The binder covers a surface of an ASCH domain-containing protein from Rhizobiaceae that joins two kinds of chemistry. On one side, exposed backbone near the N-terminus runs among charged side chains; on the other, aromatic rings sit where a helix gives way to a loop. The binder is a 71-residue, three-helix minibinder. All structures and binding effects here are computed predictions, not experimental results.

Target sequence: MTQEIGLAEQFIPLINAGVKTATVRMGRRRYEIGPAELVTRKTRIPIMIEHVSFRQFSELTEQDAKLDGFAHRDELLQTLQTFYPSIELSSPVTIVRFIRV

Starting binder, the first running best: SSPESRRQAARLAKVFFDGDEKALEDFLMAYKRGKISSATLEMMAEELGMSREELDRLMNEMVREVERRRR

Predicted complex (target, then binder):
Amino acid sequence: MTQEIGLAEQFIPLINAGVKTATVRMGRRRYEIGPAELVTRKTRIPIMIEHVSFRQFSELTEQDAKLDGFAHRDELLQTLQTFYPSIELSSPVTIVRFIRV
Amino acid sequence: SSPESRRQAARLAKVFFDGDEKALEDFLMAYKRGKISSATLEMMAEELGMSREELDRLMNEMVREVERRRR
């Protein structure tokens, strides 16, 4: 069974261009190094997970945002706050680094 | 709820929350309280391939389901 990671359709061009090579998830989530799929409404994109790290929400950086496909840290943080209204500065987040296969 | 509505709810949960049911429920409560911007809702509707009106109907149905489970 292959790991699945949800993906919004708007990010597909960034995946294809090699701009988005990470995704940030709320919580300390378990992902295994190896094969996975990014799953959108319409398609599945095979990837290889190469690294998983954990940070506090407040520790996310400009580089984290850029690898996730945002222009600025503020945009990444605002997006997380929108979907996770109870998020706090110390809330754990998981950063998954991947390559397209 | 209809089978179509259940499929749409599952898709919303997967695309935006990657199956985190607690996060989805908290988001739905924020939606009910009017705390989710129109711009965010328009983007979500587009990502799910539905109209904003269809999204609002789906979201309200999902809110009612959460409230029913919480008594």

## Trial 1: F17L and D18S

Together, F17L and D18S are computed to be strongly unfavorable. Binder F17, in helix 1, rests against target F83 and Y84. Binder D18, in the following loop, touches target I5, hydrogen-bonds to the G6 backbone and forms a salt bridge with R29. The variant loses a ring and a charge and cannot be placed reliably; either loss could be responsible.

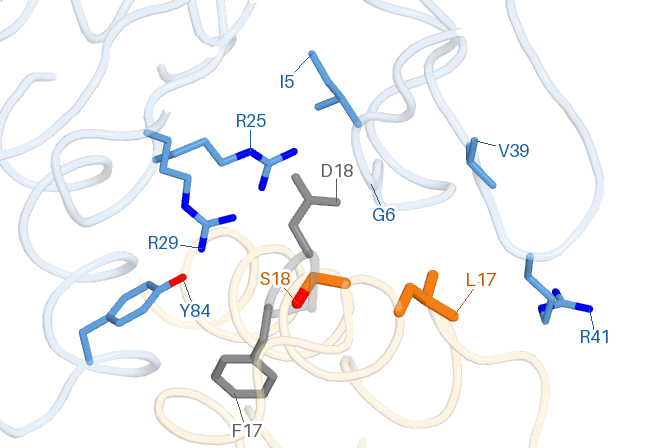
F17L and D18S, overlaid on the earlier pose near target G6, R29 and Y84, with old side chains gray, new ones orange and target residues blue. Throughout, dashed lines are the polar contacts of just the one model drawn; the text goes by what most predictions agree on, which may be fewer bonds.

## Trial 2: V15Q and D26P

The pair V15Q and D26P is computed to be highly unfavorable. Binder V15 lies against target A8, while D26 only grazes target P85 and S86. Glutamine makes a nonpolar contact polar, and proline may distort helix 2. Either could explain why no dependable complex emerges.

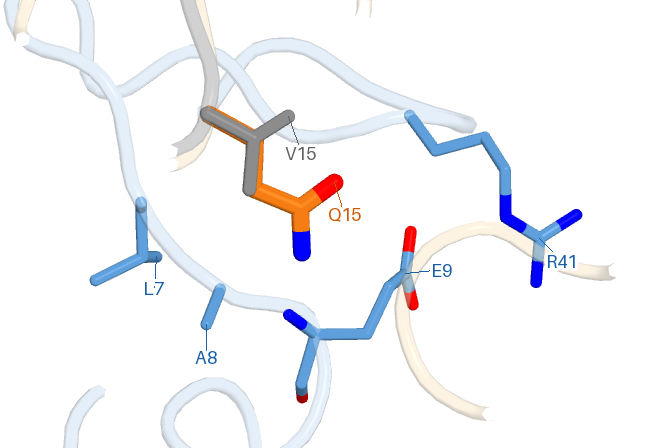
V15Q, overlaid on the earlier pose near target A8 and R41.

## Trial 3: F17V and I36S

F17V with I36S is also computed to be very unfavorable, leaving the binding mode uncertain. Valine probably cannot span target F83 and Y84 as the ring does. Binder I36, in a loop, merely brushes target T82, but its replacement may contribute too.

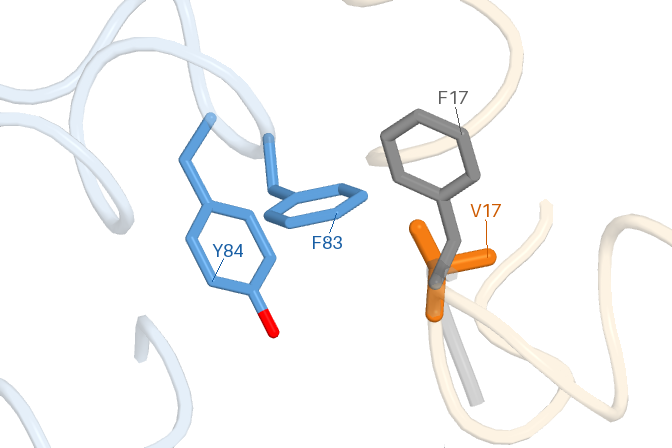
F17V beside target F83 and Y84.

## Trial 4: A30E and M43R

A30E and M43R are jointly computed to be unfavorable. Binder M43, in helix 3, lies against target F83, and A30 sits just within reach of target P85. Both substitutions bring charge to nonpolar surface, a plausible cost, though the new arrangement is too uncertain to interpret.

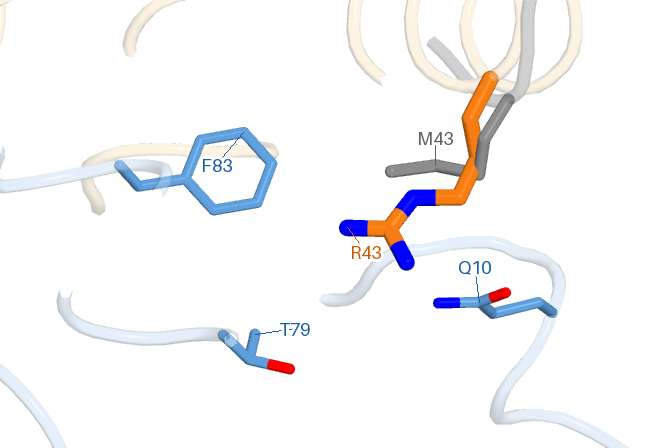
M43R near target Q10, T79 and F83.

## Trial 5: F27S

F27S alone is computed to be strongly unfavorable. Binder F27 extends from helix 2 onto target F83, and with serine there the complex has no well-defined arrangement. A small hydroxyl side chain presumably leaves a gap in the hydrophobic packing.

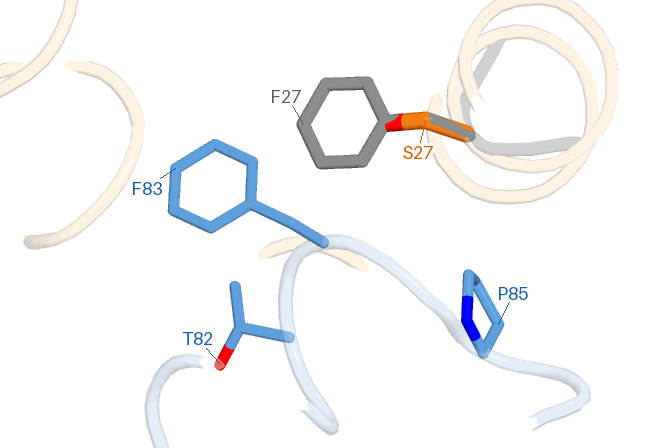
F27S, overlaid on the earlier pose near target T82, F83 and P85.

## Trial 6: D18E and E47W

Combining D18E with E47W is computed to be deeply unfavorable. Binder E47, in helix 3, lies along target A8, E9 and Q10 and hydrogen-bonds to the backbone of E9 and Q10. Tryptophan cannot accept such bonds as a carboxylate does, while D18E keeps its charge but may overreach target G6. The variant finds no reliable placement, and the two effects cannot be separated.

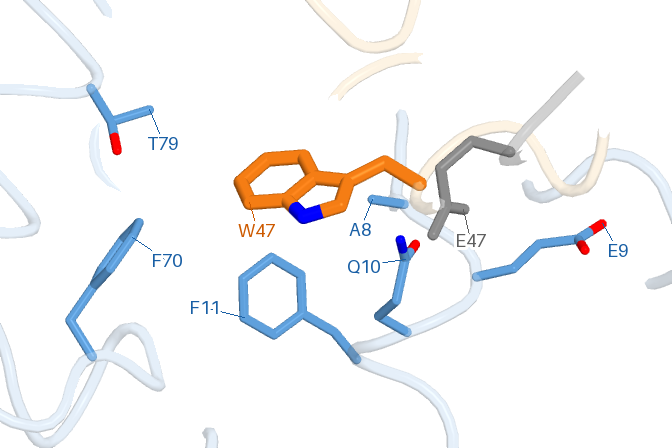
E47W near target A8, E9, Q10 and F11.

## Trial 7: V15I and E42N

V15I with E42N is computed to be favorable, and this variant becomes the running best. Where binder V15 meets target A8, the larger isoleucine reaches target R41, plausibly adding nonpolar contact. Binder position 42, in helix 3, has no lasting contact with the target before or after, though an indirect contribution remains possible.

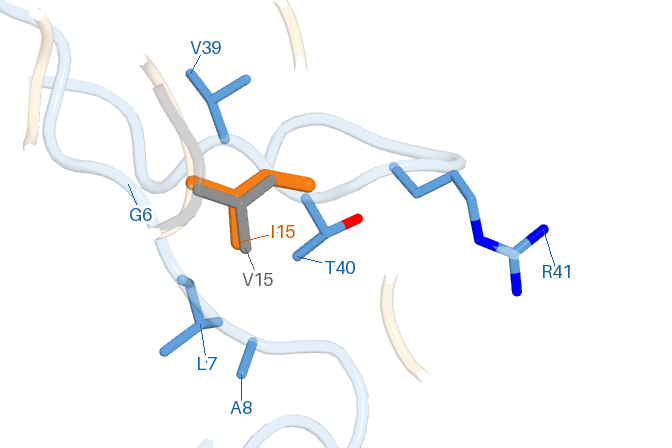
V15I near target A8, T40 and R41.

## Trial 8: R11Y and E47H

R11Y and E47H together are computed to be highly unfavorable, with no trustworthy geometry. Binder R11, in helix 1, lies against target R41, where a rigid ring may fit poorly. Histidine removes the E47 carboxylate, so this result, like trial 6, is consistent with a need for that group beside the backbone of target E9 and Q10.

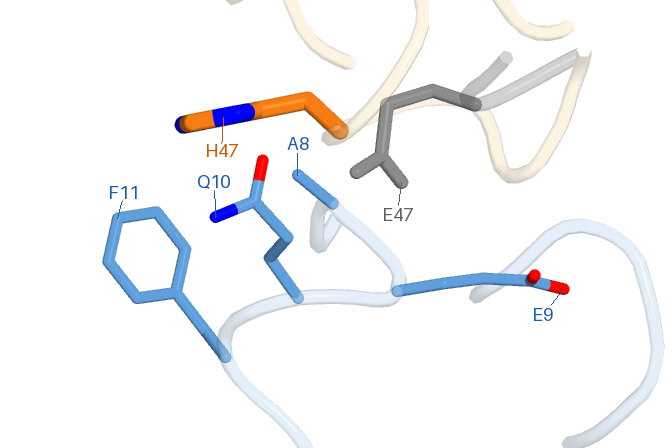
E47H near target A8, E9, Q10 and F11.

## Trial 9: K14N and D18S

A strongly unfavorable effect is computed for K14N with D18S. In the running best, binder K14 forms a salt bridge with target E4, and D18 pairs with target R25 while bonding to the G6 backbone. Neutral side chains cannot keep these ion pairs, which may be why the binder's position becomes uncertain.

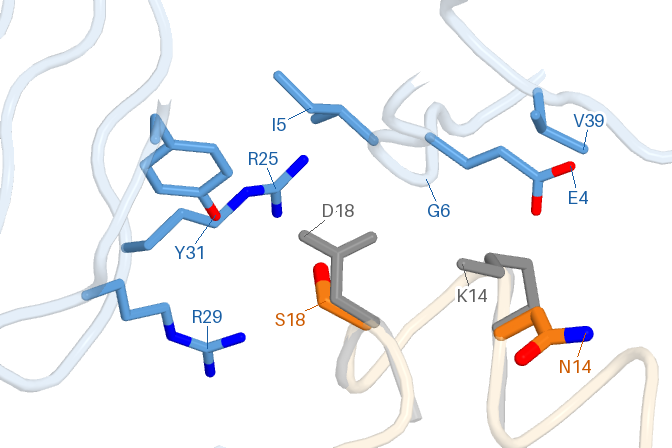
K14N and D18S, overlaid on the earlier pose near target E4, G6 and R25.

## Trial 10: F16L and F17Y

F16L with F17Y is computed to be very unfavorable. Both binder phenylalanines contact target F83, and F17 also meets Y84. Leucine gives up a flat aromatic face, and tyrosine adds a hydroxyl that may lack room or a partner. Without a dependable structure, neither explanation can be preferred.

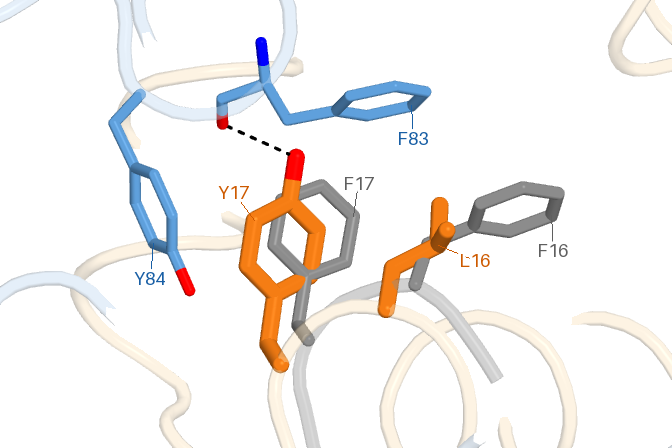
F16L and F17Y beside target F83 and Y84.

## Trial 11: F17W

F17W is computed to be strongly favorable and is carried into the running best. Tryptophan keeps the packing against target F83 and Y84 and adds a hydrogen bond from its indole NH to the F83 backbone, while its own backbone bonds to target R29. Binder helix 2 also engages more closely: D26 bonds to target S86, F27 reaches T82 and A30 meets P85. A broad ring with a well-placed donor appears to seat this whole side of the interface.

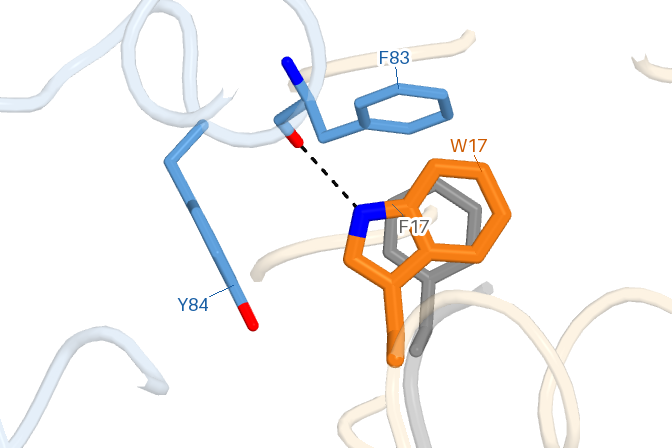
F17W beside target F83 and Y84.

## Trial 12: F27L and M44F

The combination of F27L and M44F is computed to be highly unfavorable, and the binder no longer settles convincingly. Binder F27 covers target T82 and F83, and M44 meets F83 from helix 3. Both positions stay hydrophobic, which suggests that shape matters too: leucine may underfill one space, or phenylalanine crowd the other.

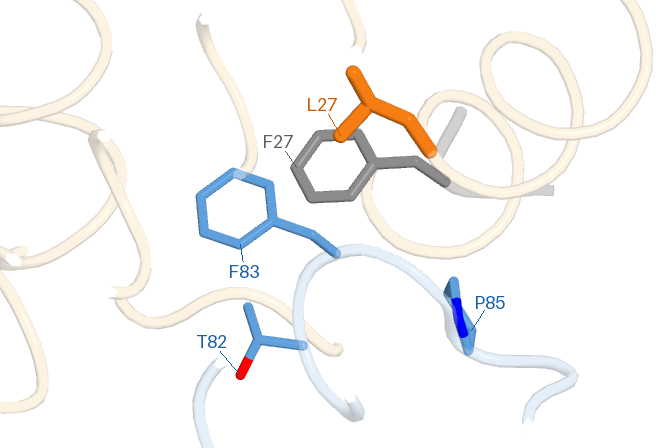
F27L, overlaid on the earlier pose near target T82, F83 and P85.

## Trial 13: R11L and R71Q

R11L and R71Q are computed to be favorable as a pair, and both join the running best. Binder L11 retains the contact with target R41, plausibly without the repulsion between arginines. Binder D18 gains a backbone hydrogen bond to target R29, while D20 loses packing against that residue. The binder's terminal position 71 makes no persistent target contact in either form, and its share is unknown.

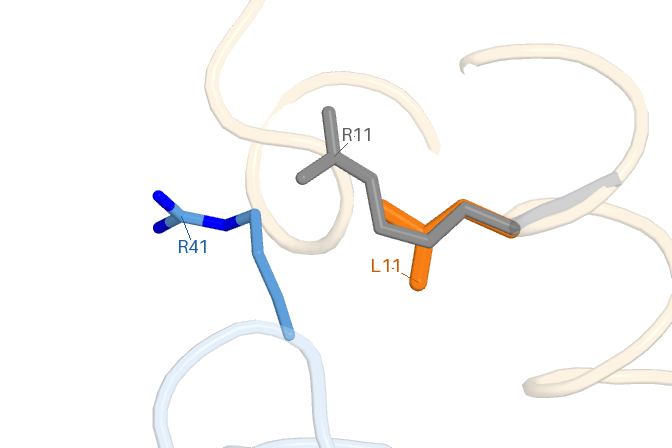
R11L beside target R41.

## Trial 14: S5D and W17F

S5D with W17F is computed to be unfavorable. Binder F17 still touches target F83 and bonds through its backbone to R29, but the hydrogen bond to the F83 backbone and the packing on Y84 disappear. Binder position 5 stays clear of the target, so, in light of trial 11, losing the indole is the likelier cause.

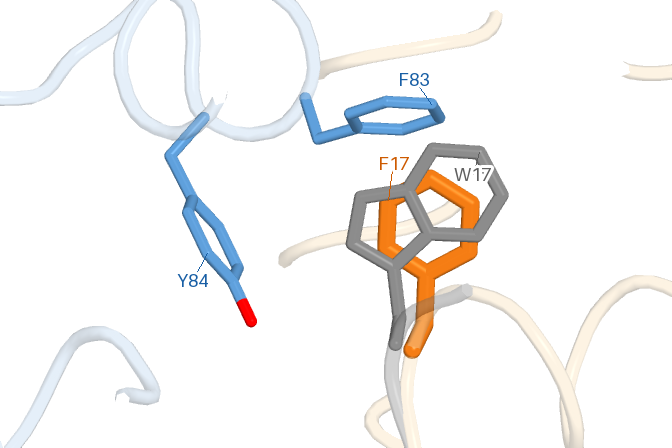
W17F beside target F83 and Y84.

## Trial 15: A23R

A23R is computed to be about neutral, and the running best keeps alanine. In binder helix 2, arginine preserves the contact with target Y84 and extends to M26, while binder D18 gains packing against target R25. The added contacts do not explain the unchanged outcome.

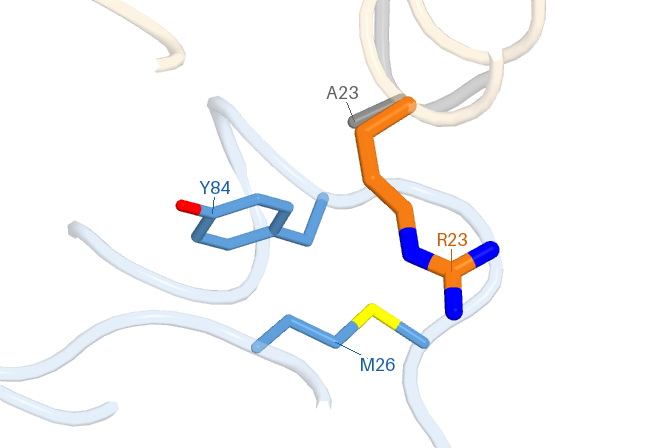
A23R beside target M26 and Y84.

## Trial 16: L48P

For L48P, the effect is computed to be unfavorable. Binder position 48 only skims target R41 with either residue, but its neighbors suffer. Binder I15 leaves target R41, D18 loses its backbone bond to R29, and E47 loses its bond to the Q10 backbone. Proline probably distorts helix 3 and shifts the interface.

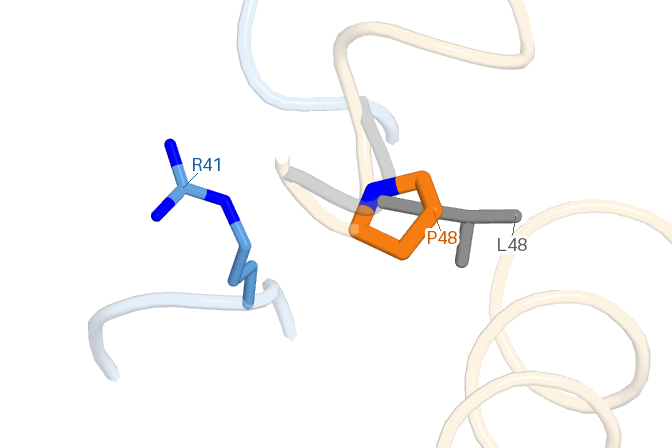
L48P beside target R41.

## Trial 17: M44K

M44K is computed to be strongly unfavorable, with no reliable complex. Binder M44 lays a flexible, nonpolar chain against target F83. Lysine is similarly long, but its charged tip is probably costly to bury there.

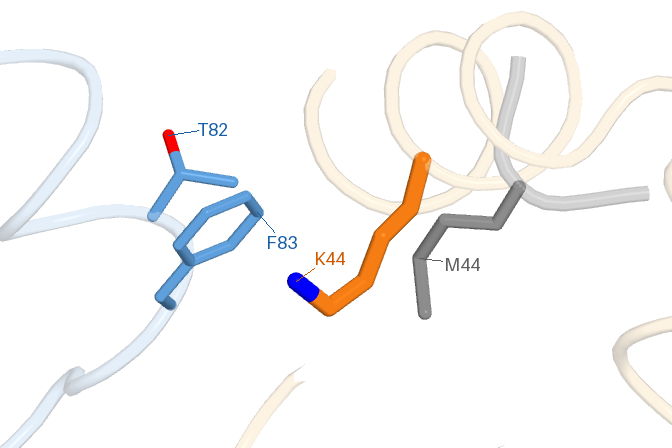
M44K beside target T82 and F83.

## The resulting design

The best design overall carries R11L, V15I, F17W, E42N and R71Q. It is computed to be far more favorable than the start, with a confidently predicted interface in which binder I15 touches both target A8 and R41.

Final sequence: SSPESRRQAALLAKIFWDGDEKALEDFLMAYKRGKISSATLNMMAEELGMSREELDRLMNEMVREVERRRQ

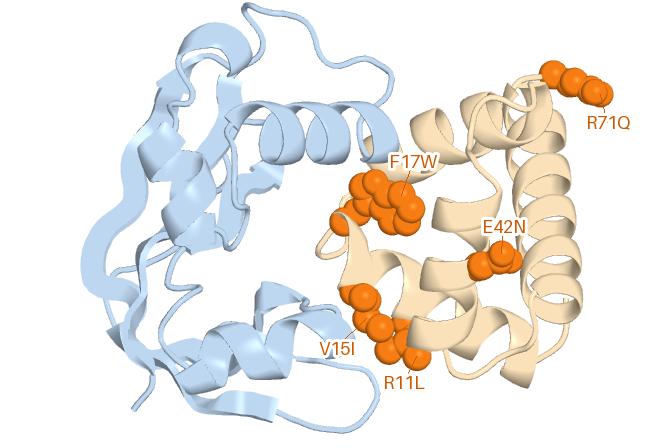
The whole complex, with the target pale blue, the binder pale orange and side chains that differ from the start as orange spheres.

The predictions favor a closely fitted hydrophobic cluster around target F83, built from binder F16, W17, F27, M43 and M44. The clearest evidence from single substitutions is for tryptophan at 17, which combines packing with a bond to the target backbone, and for keeping phenylalanine at 27 and methionine at 44. Beside target R41, aliphatic residues at binder positions 11 and 15 appear to suit, although both arrive in paired substitutions.

On the polar side, the predictions favor keeping binder K14 opposite target E4, D18 at the G6 backbone and R25, and E47 at the backbone of E9 and Q10, again on evidence from pairs. Binder position 23 tolerates either alanine or arginine. The changes to avoid are smaller or charged side chains in the F83 cluster, loss of the carboxylates at binder positions 18 and 47, and proline in the helices that present these groups.